The target was a pentatricopeptide repeat-containing protein from Mesangiospermae.

Target sequence: MKRKGLVTKETFGLIMRRYAQCRKTKEAIETFKKMEKFGMKNELSDYNRLIDTLSKTRHVQEAQQVFDEMKKKKRFMPDVKTYSILLEGWGEERNLEMV

Starting nanobody, numbered sequentially along its chain: QVQLQESGGGLVQAGGSLRLSCAASGTLSSRAVRGWYRQAPGKEREFVAAINSVGIAIYADSVKGRFTISRDNAKNTVYLQMNSLKPEDTAVYYCAVLRGSSGDDDDDAYWGQGTQVTVSS

Folding the sequences together gives this model.
Amino acid sequence: MKRKGLVTKETFGLIMRRYAQCRKTKEAIETFKKMEKFGMKNELSDYNRLIDTLSKTRHVQEAQQVFDEMKKKKRFMPDVKTYSILLEGWGEERNLEMV
Amino acid sequence: QVQLQESGGGLVQAGGSLRLSCAASGTLSSRAVRGWYRQAPGKEREFVAAINSVGIAIYADSVKGRFTISRDNAKNTVYLQMNSLKPEDTAVYYCAVLRGSSGDDDDDAYWGQGTQVTVSS
């Protein structure tokens, strides 16, 4: 696809990261939700990307909310990667708070 | 490369307790997330508990309030204290070093060889 504006999962990933870096977490999550409207099926790896993005931009509480929502809907089961990125996020947040 | 060795498994009566240990040798980041999974015969391996480098832990719903994960960073060892054991807890318990990256499908953990826990009624 050379000319249709190249809207891909990578495109949404970049937008989500930009919003999260600007502390616009609601917009990052909204961007993630729009992926299905563009015909892109959500997979566990997409949830992991969002959770990781939020965790690494110091929004671990929002990452936890995404994780909890995914579990409640039972659409996907968390995997090793999911637990790792969430716990790394909480660990980093606690380190920063301890100063 | 990391080598993981579980110990502390065995046979116990329902309502009893066991403490599992997992020693790590080799190169392991002090920031690594450590965890326990279990696998009963005929079932998929399932998450039990994990703990990060600063001691924050997450538990599977089925073990909350009965199991406690802890770590001793100086000994490169994690523990799983299992209280109020039920026959449903019968499984091979695997310790793991959890590895994650954003957006990747290929996610490896380092796994131990497992230790058998059998809870009789």

Nothing was measured in a lab: the structures were computed, and each effect was judged from the predicted interface.

Round 1 made the binder edits R31M/D107Y. R31, in CDR1, had formed a salt bridge with target E92, while D107, in CDR3, had no stable contact. Predicted affinity decreased sharply, and the variant could not be placed on the target with confidence. The pair removed two charges and added two hydrophobic side chains, but the result did not show which change mattered.

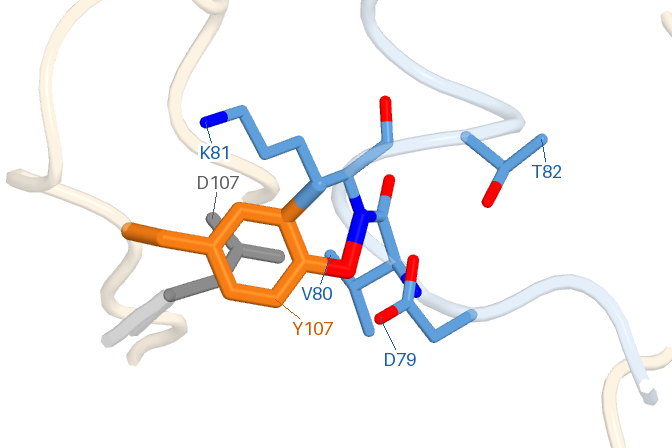
D107Y near target D79, V80, K81 and T82, with the old side chain gray, the new one orange and the target's residues blue. Dashes in these pictures mark polar contacts in a single prediction; the text counts only contacts that most of the models share.

Round 2 tried I56L/G103L. In CDR2, I56 had rested against target W90 and R94, whereas G103 in CDR3 made no lasting contact. The pair was predicted to impair binding severely, and no reliable complex emerged. Leucine has the same size as isoleucine but branches farther from the backbone, so it may have fitted W90 differently. Replacing glycine could also have restricted the loop.

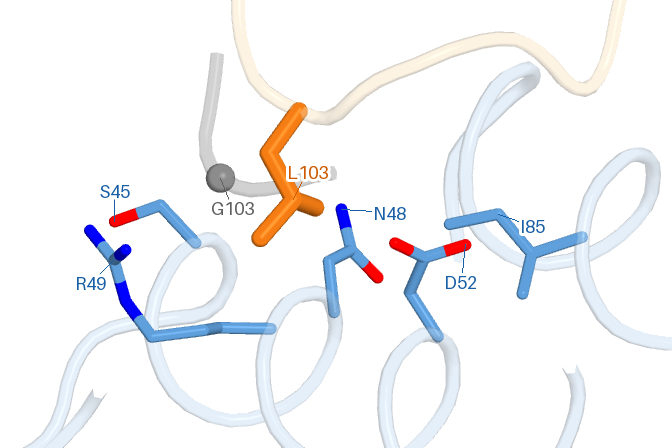
G103L beside target N48, R49, D52 and I85.

Round 3 combined V54W/D107W/A109M. Binder V54 in CDR2 had leaned on target R94, A109 in CDR3 had grazed target V80, and D107 had no regular partner. This variant underperformed badly in silico, with its position on the target unresolved. All three side chains grew, making crowding a possible cause.

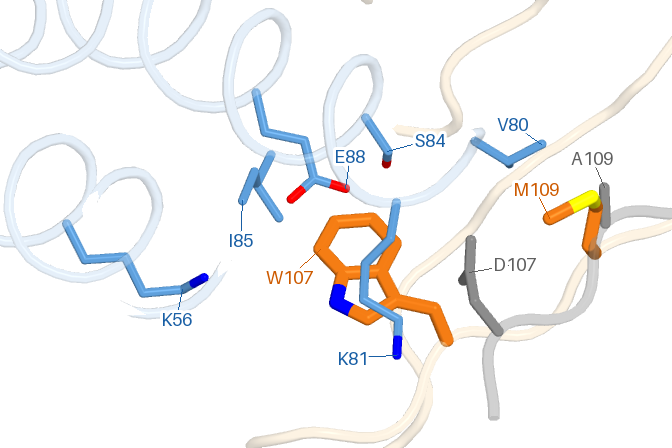
D107W/A109M overlaid on the earlier pose, near target V80, K81, S84 and E88.

In round 4 the edits were N52K/L98Q/G103L. Binder N52 in CDR2 had packed against target L87 and hydrogen-bonded to its backbone. L98 in CDR3 had covered target V80 and S84, and G103 had no steady contact. The set was expected to reduce affinity greatly and gave no trustworthy pose. A long, charged lysine would be unlikely to reproduce asparagine's short-range backbone bond, though the other edits may have contributed.

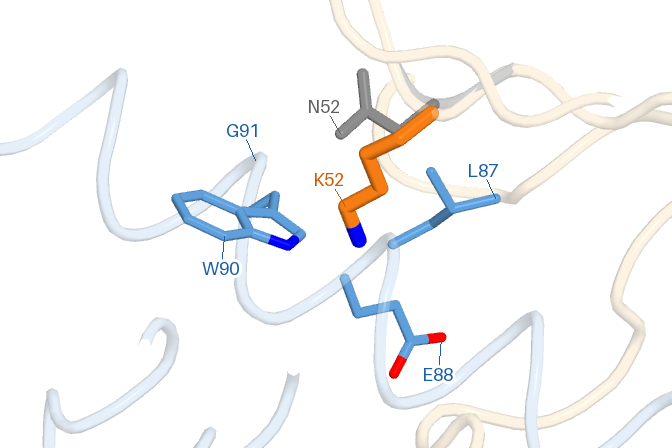
N52K overlaid on the earlier pose, with target L87, E88, W90 and G91.

Round 5 paired I56V/D105R, shortening the binder side chain that lay on target W90 and R94 and reversing the charge of a CDR3 residue that brushed target K81. The combination was predicted to be very harmful, and the model settled on no dependable arrangement. Valine may have covered W90 less well, and arginine may have been repelled by K81.

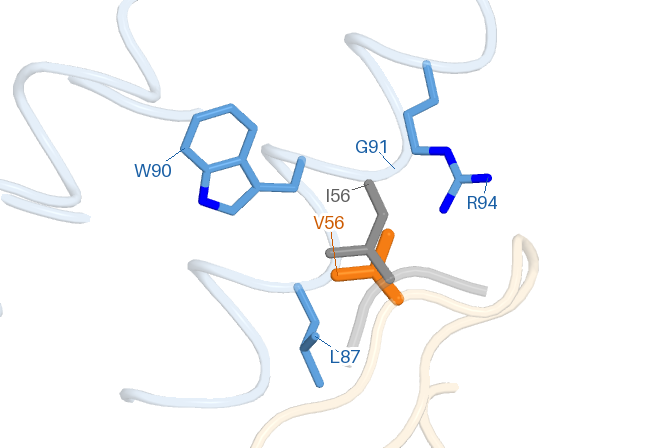
I56V among target L87, W90, G91 and R94.

Round 6 introduced V54L/S102I/D107G. Binder V54 had touched target R94, S102 in CDR3 had hydrogen-bonded to target D52, and D107 had no consistent contact. Predicted affinity fell steeply, leaving no credible pose. Isoleucine lacks the hydroxyl that serine could offer D52, and glycine may have loosened the loop, but neither effect was tested alone.

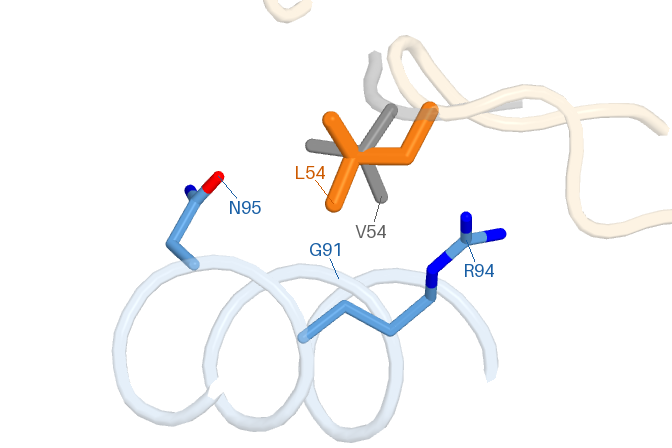
V54L next to target G91, R94 and N95.

Round 7 tested V33S/I51F/L98E. Binder V33 in CDR1 had sat against target L87, which I51 in CDR2 only skimmed, and L98 had lain over target V80 and S84. The variant was predicted to bind far more weakly and could not be docked with confidence. Serine and glutamate plausibly made poor partners for the nonpolar L87 and V80, and phenylalanine added bulk within the binder.

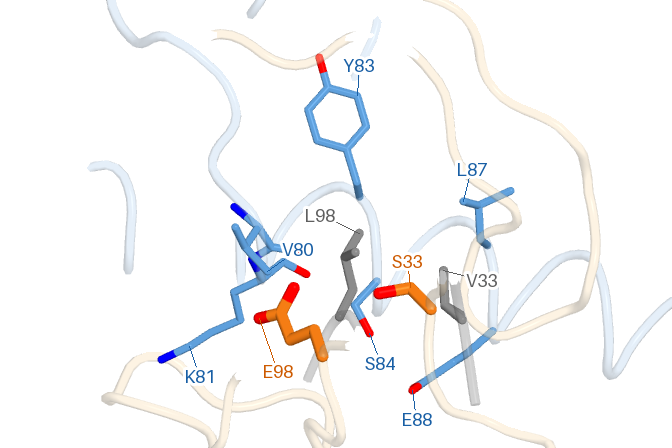
L98E/V33S overlaid on the earlier pose, with target V80, K81, S84 and L87.

Round 8 made V33M/I56M, at the binder positions touching target L87 and target W90 and R94, respectively. These edits were predicted to impair binding heavily, again without a reliable complex. Both kept their hydrophobic character, which suggested that at least one site needed the shape of a compact, branched side chain more than a long, flexible one.

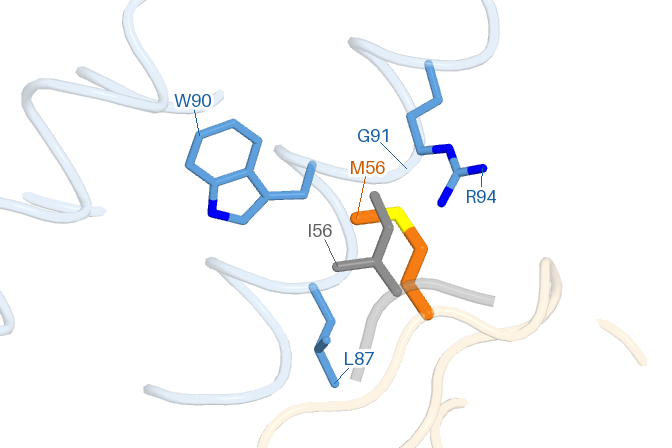
I56M alongside target L87, W90, G91 and R94.

Round 9 brought R99Q/D107E to CDR3. R99 had made only glancing contact with target V80 and S84, and D107 had none that persisted. Predicted affinity decreased markedly, and the pose became uncertain. The contacts did not explain so large an effect. The starting nanobody remained the best design so far.

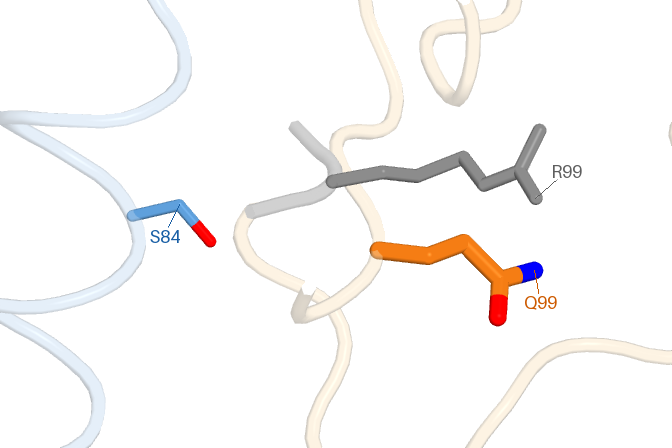
R99Q overlaid on the earlier pose, near target S84.

Round 10 tried I58M/D107E. Binder I58 in CDR2 had nestled against target Y83, L86 and L87, while D107 had no fixed partner. The pair was expected to enhance affinity, and both edits entered the best design so far. M58 kept those contacts and also reached target F67, whereas E107 stayed unengaged. Methionine's longer chain probably filled this hydrophobic patch more fully, although it was not tested alone. Since E107 was tolerated here, R99Q became the likelier cause of the round 9 result.

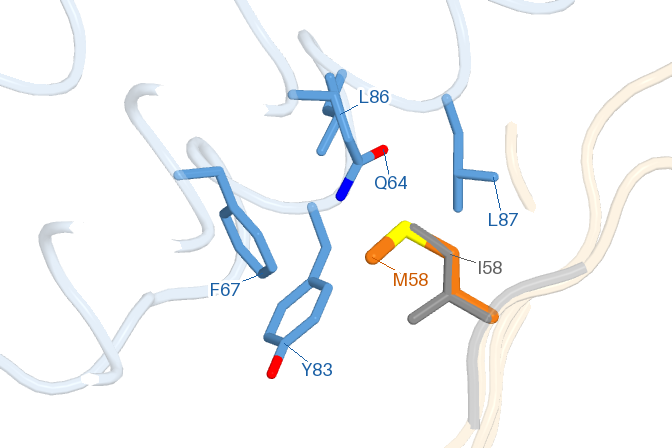
I58M with target Q64, F67, Y83, L86 and L87.

Round 11 applied M58L/D104H to that design. Binder M58 had spanned target F67, Y83, L86 and L87, and D104 in CDR3 had lightly touched target K81. The variant underperformed in silico and was dropped. L58 held on to L86 and L87 but lost F67 and Y83, and H104 found no stable partner. This supported the idea that position 58 needed reach, though losing an acidic residue near K81 may also have counted.

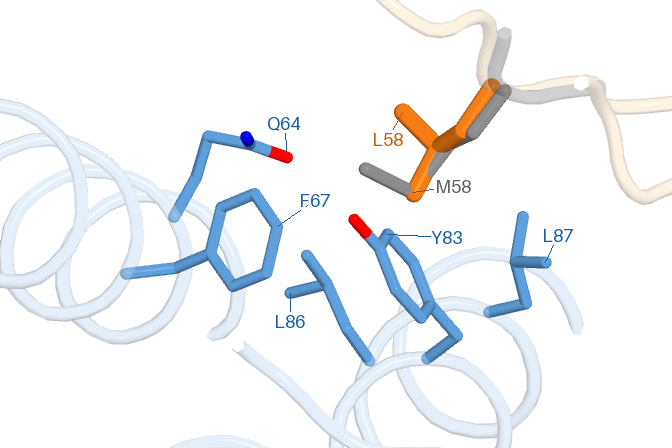
M58L with target Q64, F67, Y83, L86 and L87.

In round 12 the edits were A57V/A109G. Binder A57 in CDR2 had been at the fringe of target L87, and A109 at the fringe of target V80. Together they were predicted to be highly harmful and were not kept. V57 still only grazed L87, and G109 had no lasting contact. Binder V33 picked up target S84, but M58 lost target F67. A branched neighbour may have displaced the methionine, or glycine may have made CDR3 too mobile.

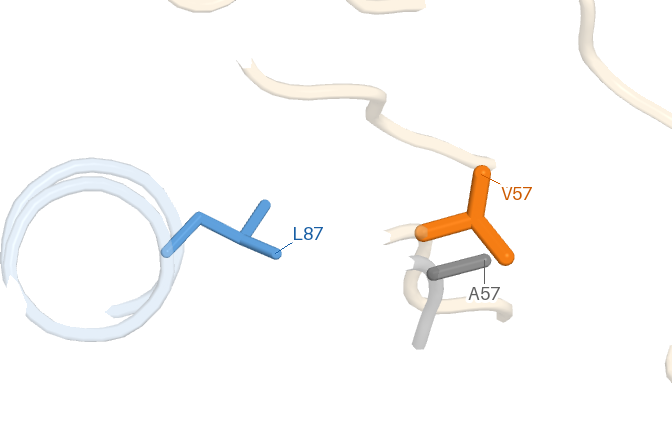
A57V beside target L87.

Round 13 combined R31T/G103Y. Binder R31 had been paired with target E92 in a salt bridge, and G103 had no steady hold on the target. Predicted affinity increased, and this became the best design so far. T31 made no stable contact, so the salt bridge was dispensable in this setting. Y103 packed against target N48, R49 and D52, hydrogen-bonded to R49, and made backbone hydrogen bonds with D52 and K81.

Nearby, binder S101 and D105 gained backbone hydrogen bonds with target K56 and K81, respectively, and S102 hydrogen-bonded to target D52. The tyrosine probably anchored the loop, its flat ring and hydroxyl suiting a polar helical surface. Leucine at this position, tried only alongside other edits, had offered neither feature.

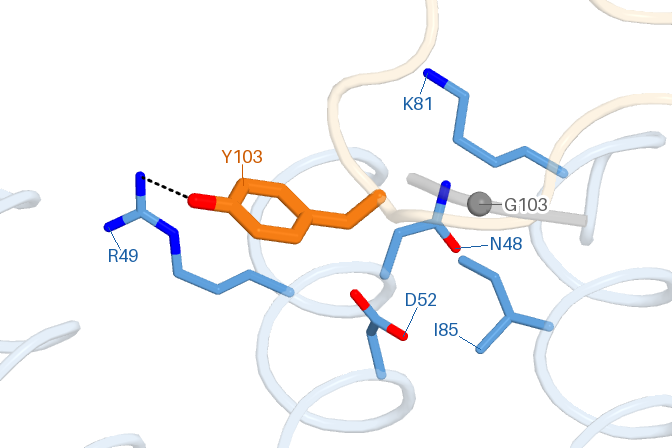
G103Y with target N48, R49, D52 and K81, the old binder overlaid on the new pose.

Round 14 changed CDR3 with L98R/D108E/A109P. L98 had packed against target V80 and S84, while D108 and A109 had only skirted V80. The set was predicted to improve binding, and all three edits joined the best design so far. R98 lay against target V80 and K81, despite the nearby positive charge of K81. P109 packed onto V80, and E108 had no regular contact.

Binder V33 and S101 now met target S84, and S101 hydrogen-bonded to target E88, while the bonds from binder G100 to S84 and from S102 to target D52 disappeared. Arginine's long aliphatic stem may have preserved leucine's packing while proline stiffened the loop, but their contributions could not be separated.

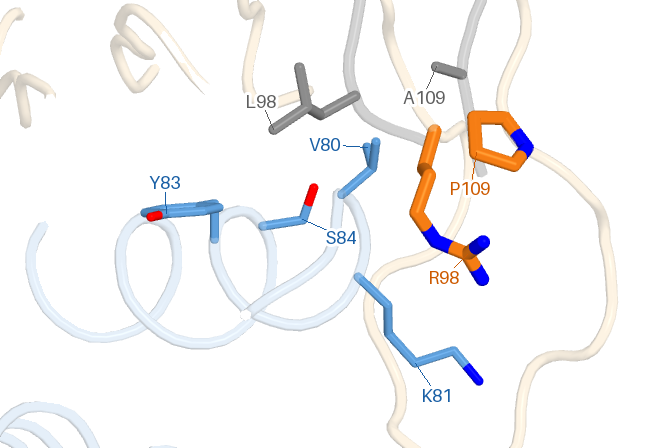
L98R/A109P with target V80, K81, Y83 and S84.

Round 15 tested A50D/N52L/R98Y. Binder A50 in CDR2 had just reached target L87, N52 had packed on L87 and bonded to its backbone, and R98 had lain along target V80 and K81. The edits were expected to reduce affinity drastically, yielded no convincing pose and were discarded. Leucine could not supply the side-chain hydrogen bond, and aspartate put a charge beside a nonpolar patch. Either could have outweighed any relief from removing the charge near K81.

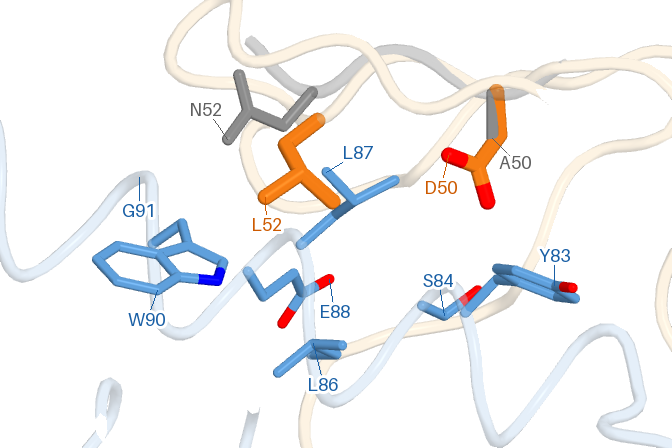
N52L/A50D overlaid on the earlier pose, with target Y83, L86, L87 and W90.

Round 16 made V33I/A50P. Binder V33 had contacted target S84 and L87, and A50 had been marginally in touch with L87. Predicted affinity dropped substantially, so neither edit was retained. I33 kept the same partners and P50 packed against target Y83 and L87, but binder M58 lost target F67. Extra bulk around L87, or proline's distortion of the binder strand, may have shifted the fit.

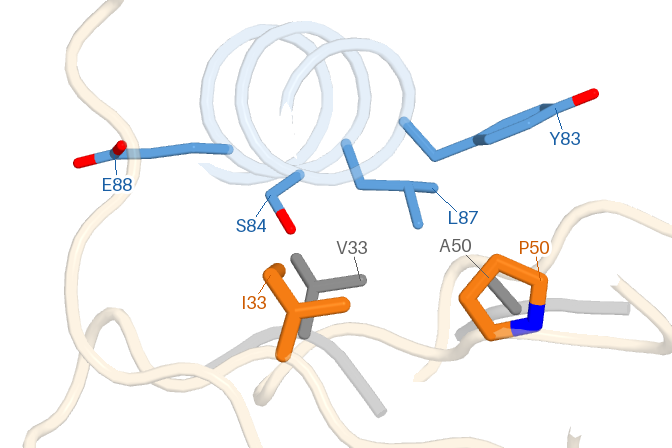
V33I/A50P with target Y83, S84, L87 and E88.

Round 17 paired A50Y/V54N. Binder A50 had scarcely met target L87, and V54 had rested on target R94. The variant fell far short of the best design so far in silico. Yet Y50 packed against target V80, Y83 and L87, while N54 touched target G91, made backbone hydrogen bonds with G91 and R94, and hydrogen-bonded to target N95. These contacts did not account for the outcome. Possibly tyrosine was too large for the site, or the new polar bonds did not repay the cost of shedding water.

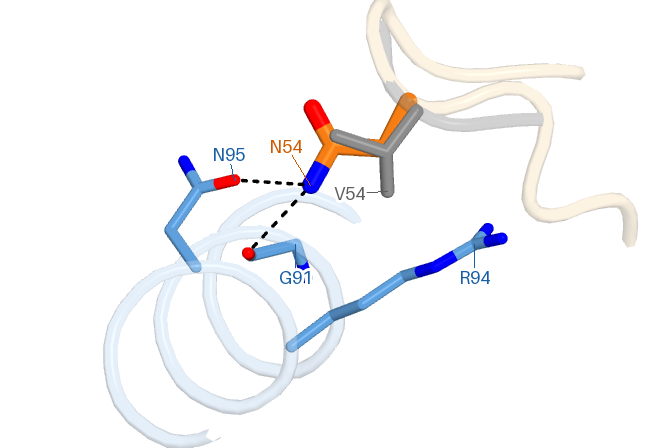
V54N with target G91, R94 and N95.

Round 18 tried V33H/I56V, where binder V33 had touched target S84 and L87 and I56 had touched target W90 and R94. The pair was predicted to impair binding and was set aside. H33 added target V80 to its contacts and V56 added target G91, while binder V54 slid from R94 to G91. CDR2 seemed to have settled differently around the shorter side chain, and histidine may have been too polar for L87.

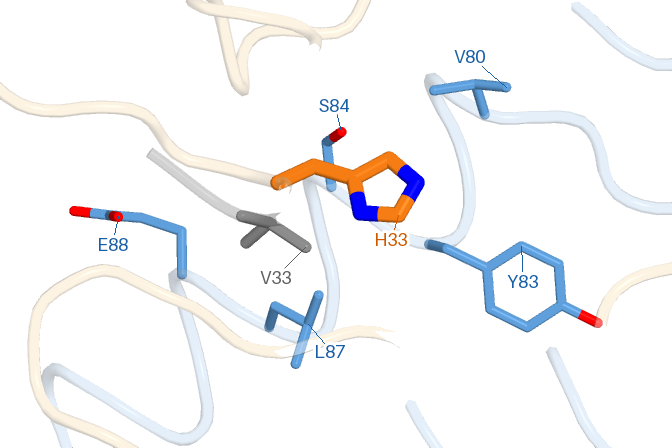
V33H with target V80, Y83, S84 and L87.

Round 19 introduced A50Q/I56L. Binder A50 had bordered target L87, and I56 had lain across target W90 and R94. Predicted affinity decreased by a wide margin, and the edits were not kept. Q50 packed against target Y83, and L56 kept W90 but traded R94 for L87. Binder V33 and N52 lost their packing on L87, and V54 lost R94. The new side chains appeared to have pushed their neighbours off the helix.

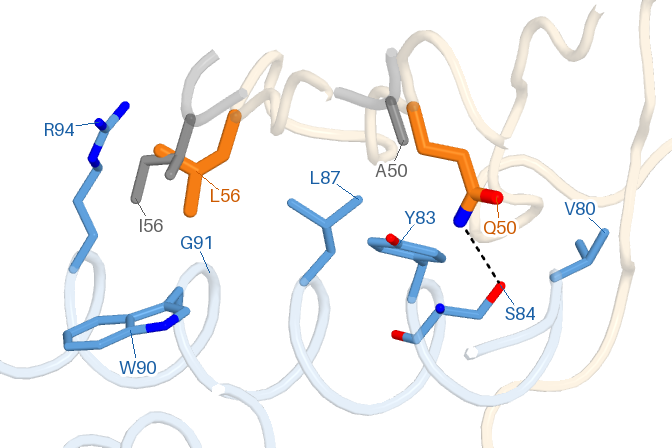
I56L/A50Q with target Y83, L87, W90 and R94.

The best design overall came from round 14 and carried R31T/I58M/L98R/G103Y/D107E/D108E/A109P. It had a confidently modelled interface and far outperformed the starting nanobody in silico.

Final sequence: QVQLQESGGGLVQAGGSLRLSCAASGTLSSTAVRGWYRQAPGKEREFVAAINSVGIAMYADSVKGRFTISRDNAKNTVYLQMNSLKPEDTAVYYCAVRRGSSYDDDEEPYWGQGTQVTVSS

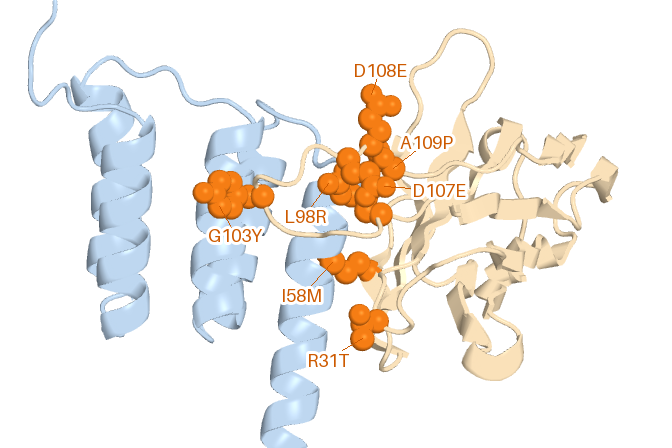
The whole final complex, with the target pale blue, the binder pale orange and the side chains that differ from the start as orange spheres.

On this target, the predictions favored close coverage of the helical surface running from V80 to R94. Target L87 was best served by a compact binder V33 and by N52, which also bonded to its backbone. Binder V54 and I56 supplied branched hydrophobic packing against target R94, with I56 also covering W90. Position 58 favored a long, flexible methionine reaching across target F67, Y83, L86 and L87, with framework F47 also on Y83. Target V80 was enclosed by framework Y37 and W111, together with P109 and R98, the last probably through its nonpolar stem.

Toward the polar side of the site, the predictions favored tyrosine at binder 103 against target N48, R49 and D52, a small hydrogen-bonding serine at 101 by target S84, I85 and E88, and backbone hydrogen bonds between binder Y103 and D105 and target K81. The salt bridge to target E92 was not required.

The predictions argued against enlarging binder A50, replacing V33, N52, V54 or I56, and any change that drew M58 away from target F67. Those edits were always made in combination, so each warning remained tentative. Added contacts alone did not ensure higher predicted affinity: the favored designs extended the interface while keeping the packing around target L87 intact.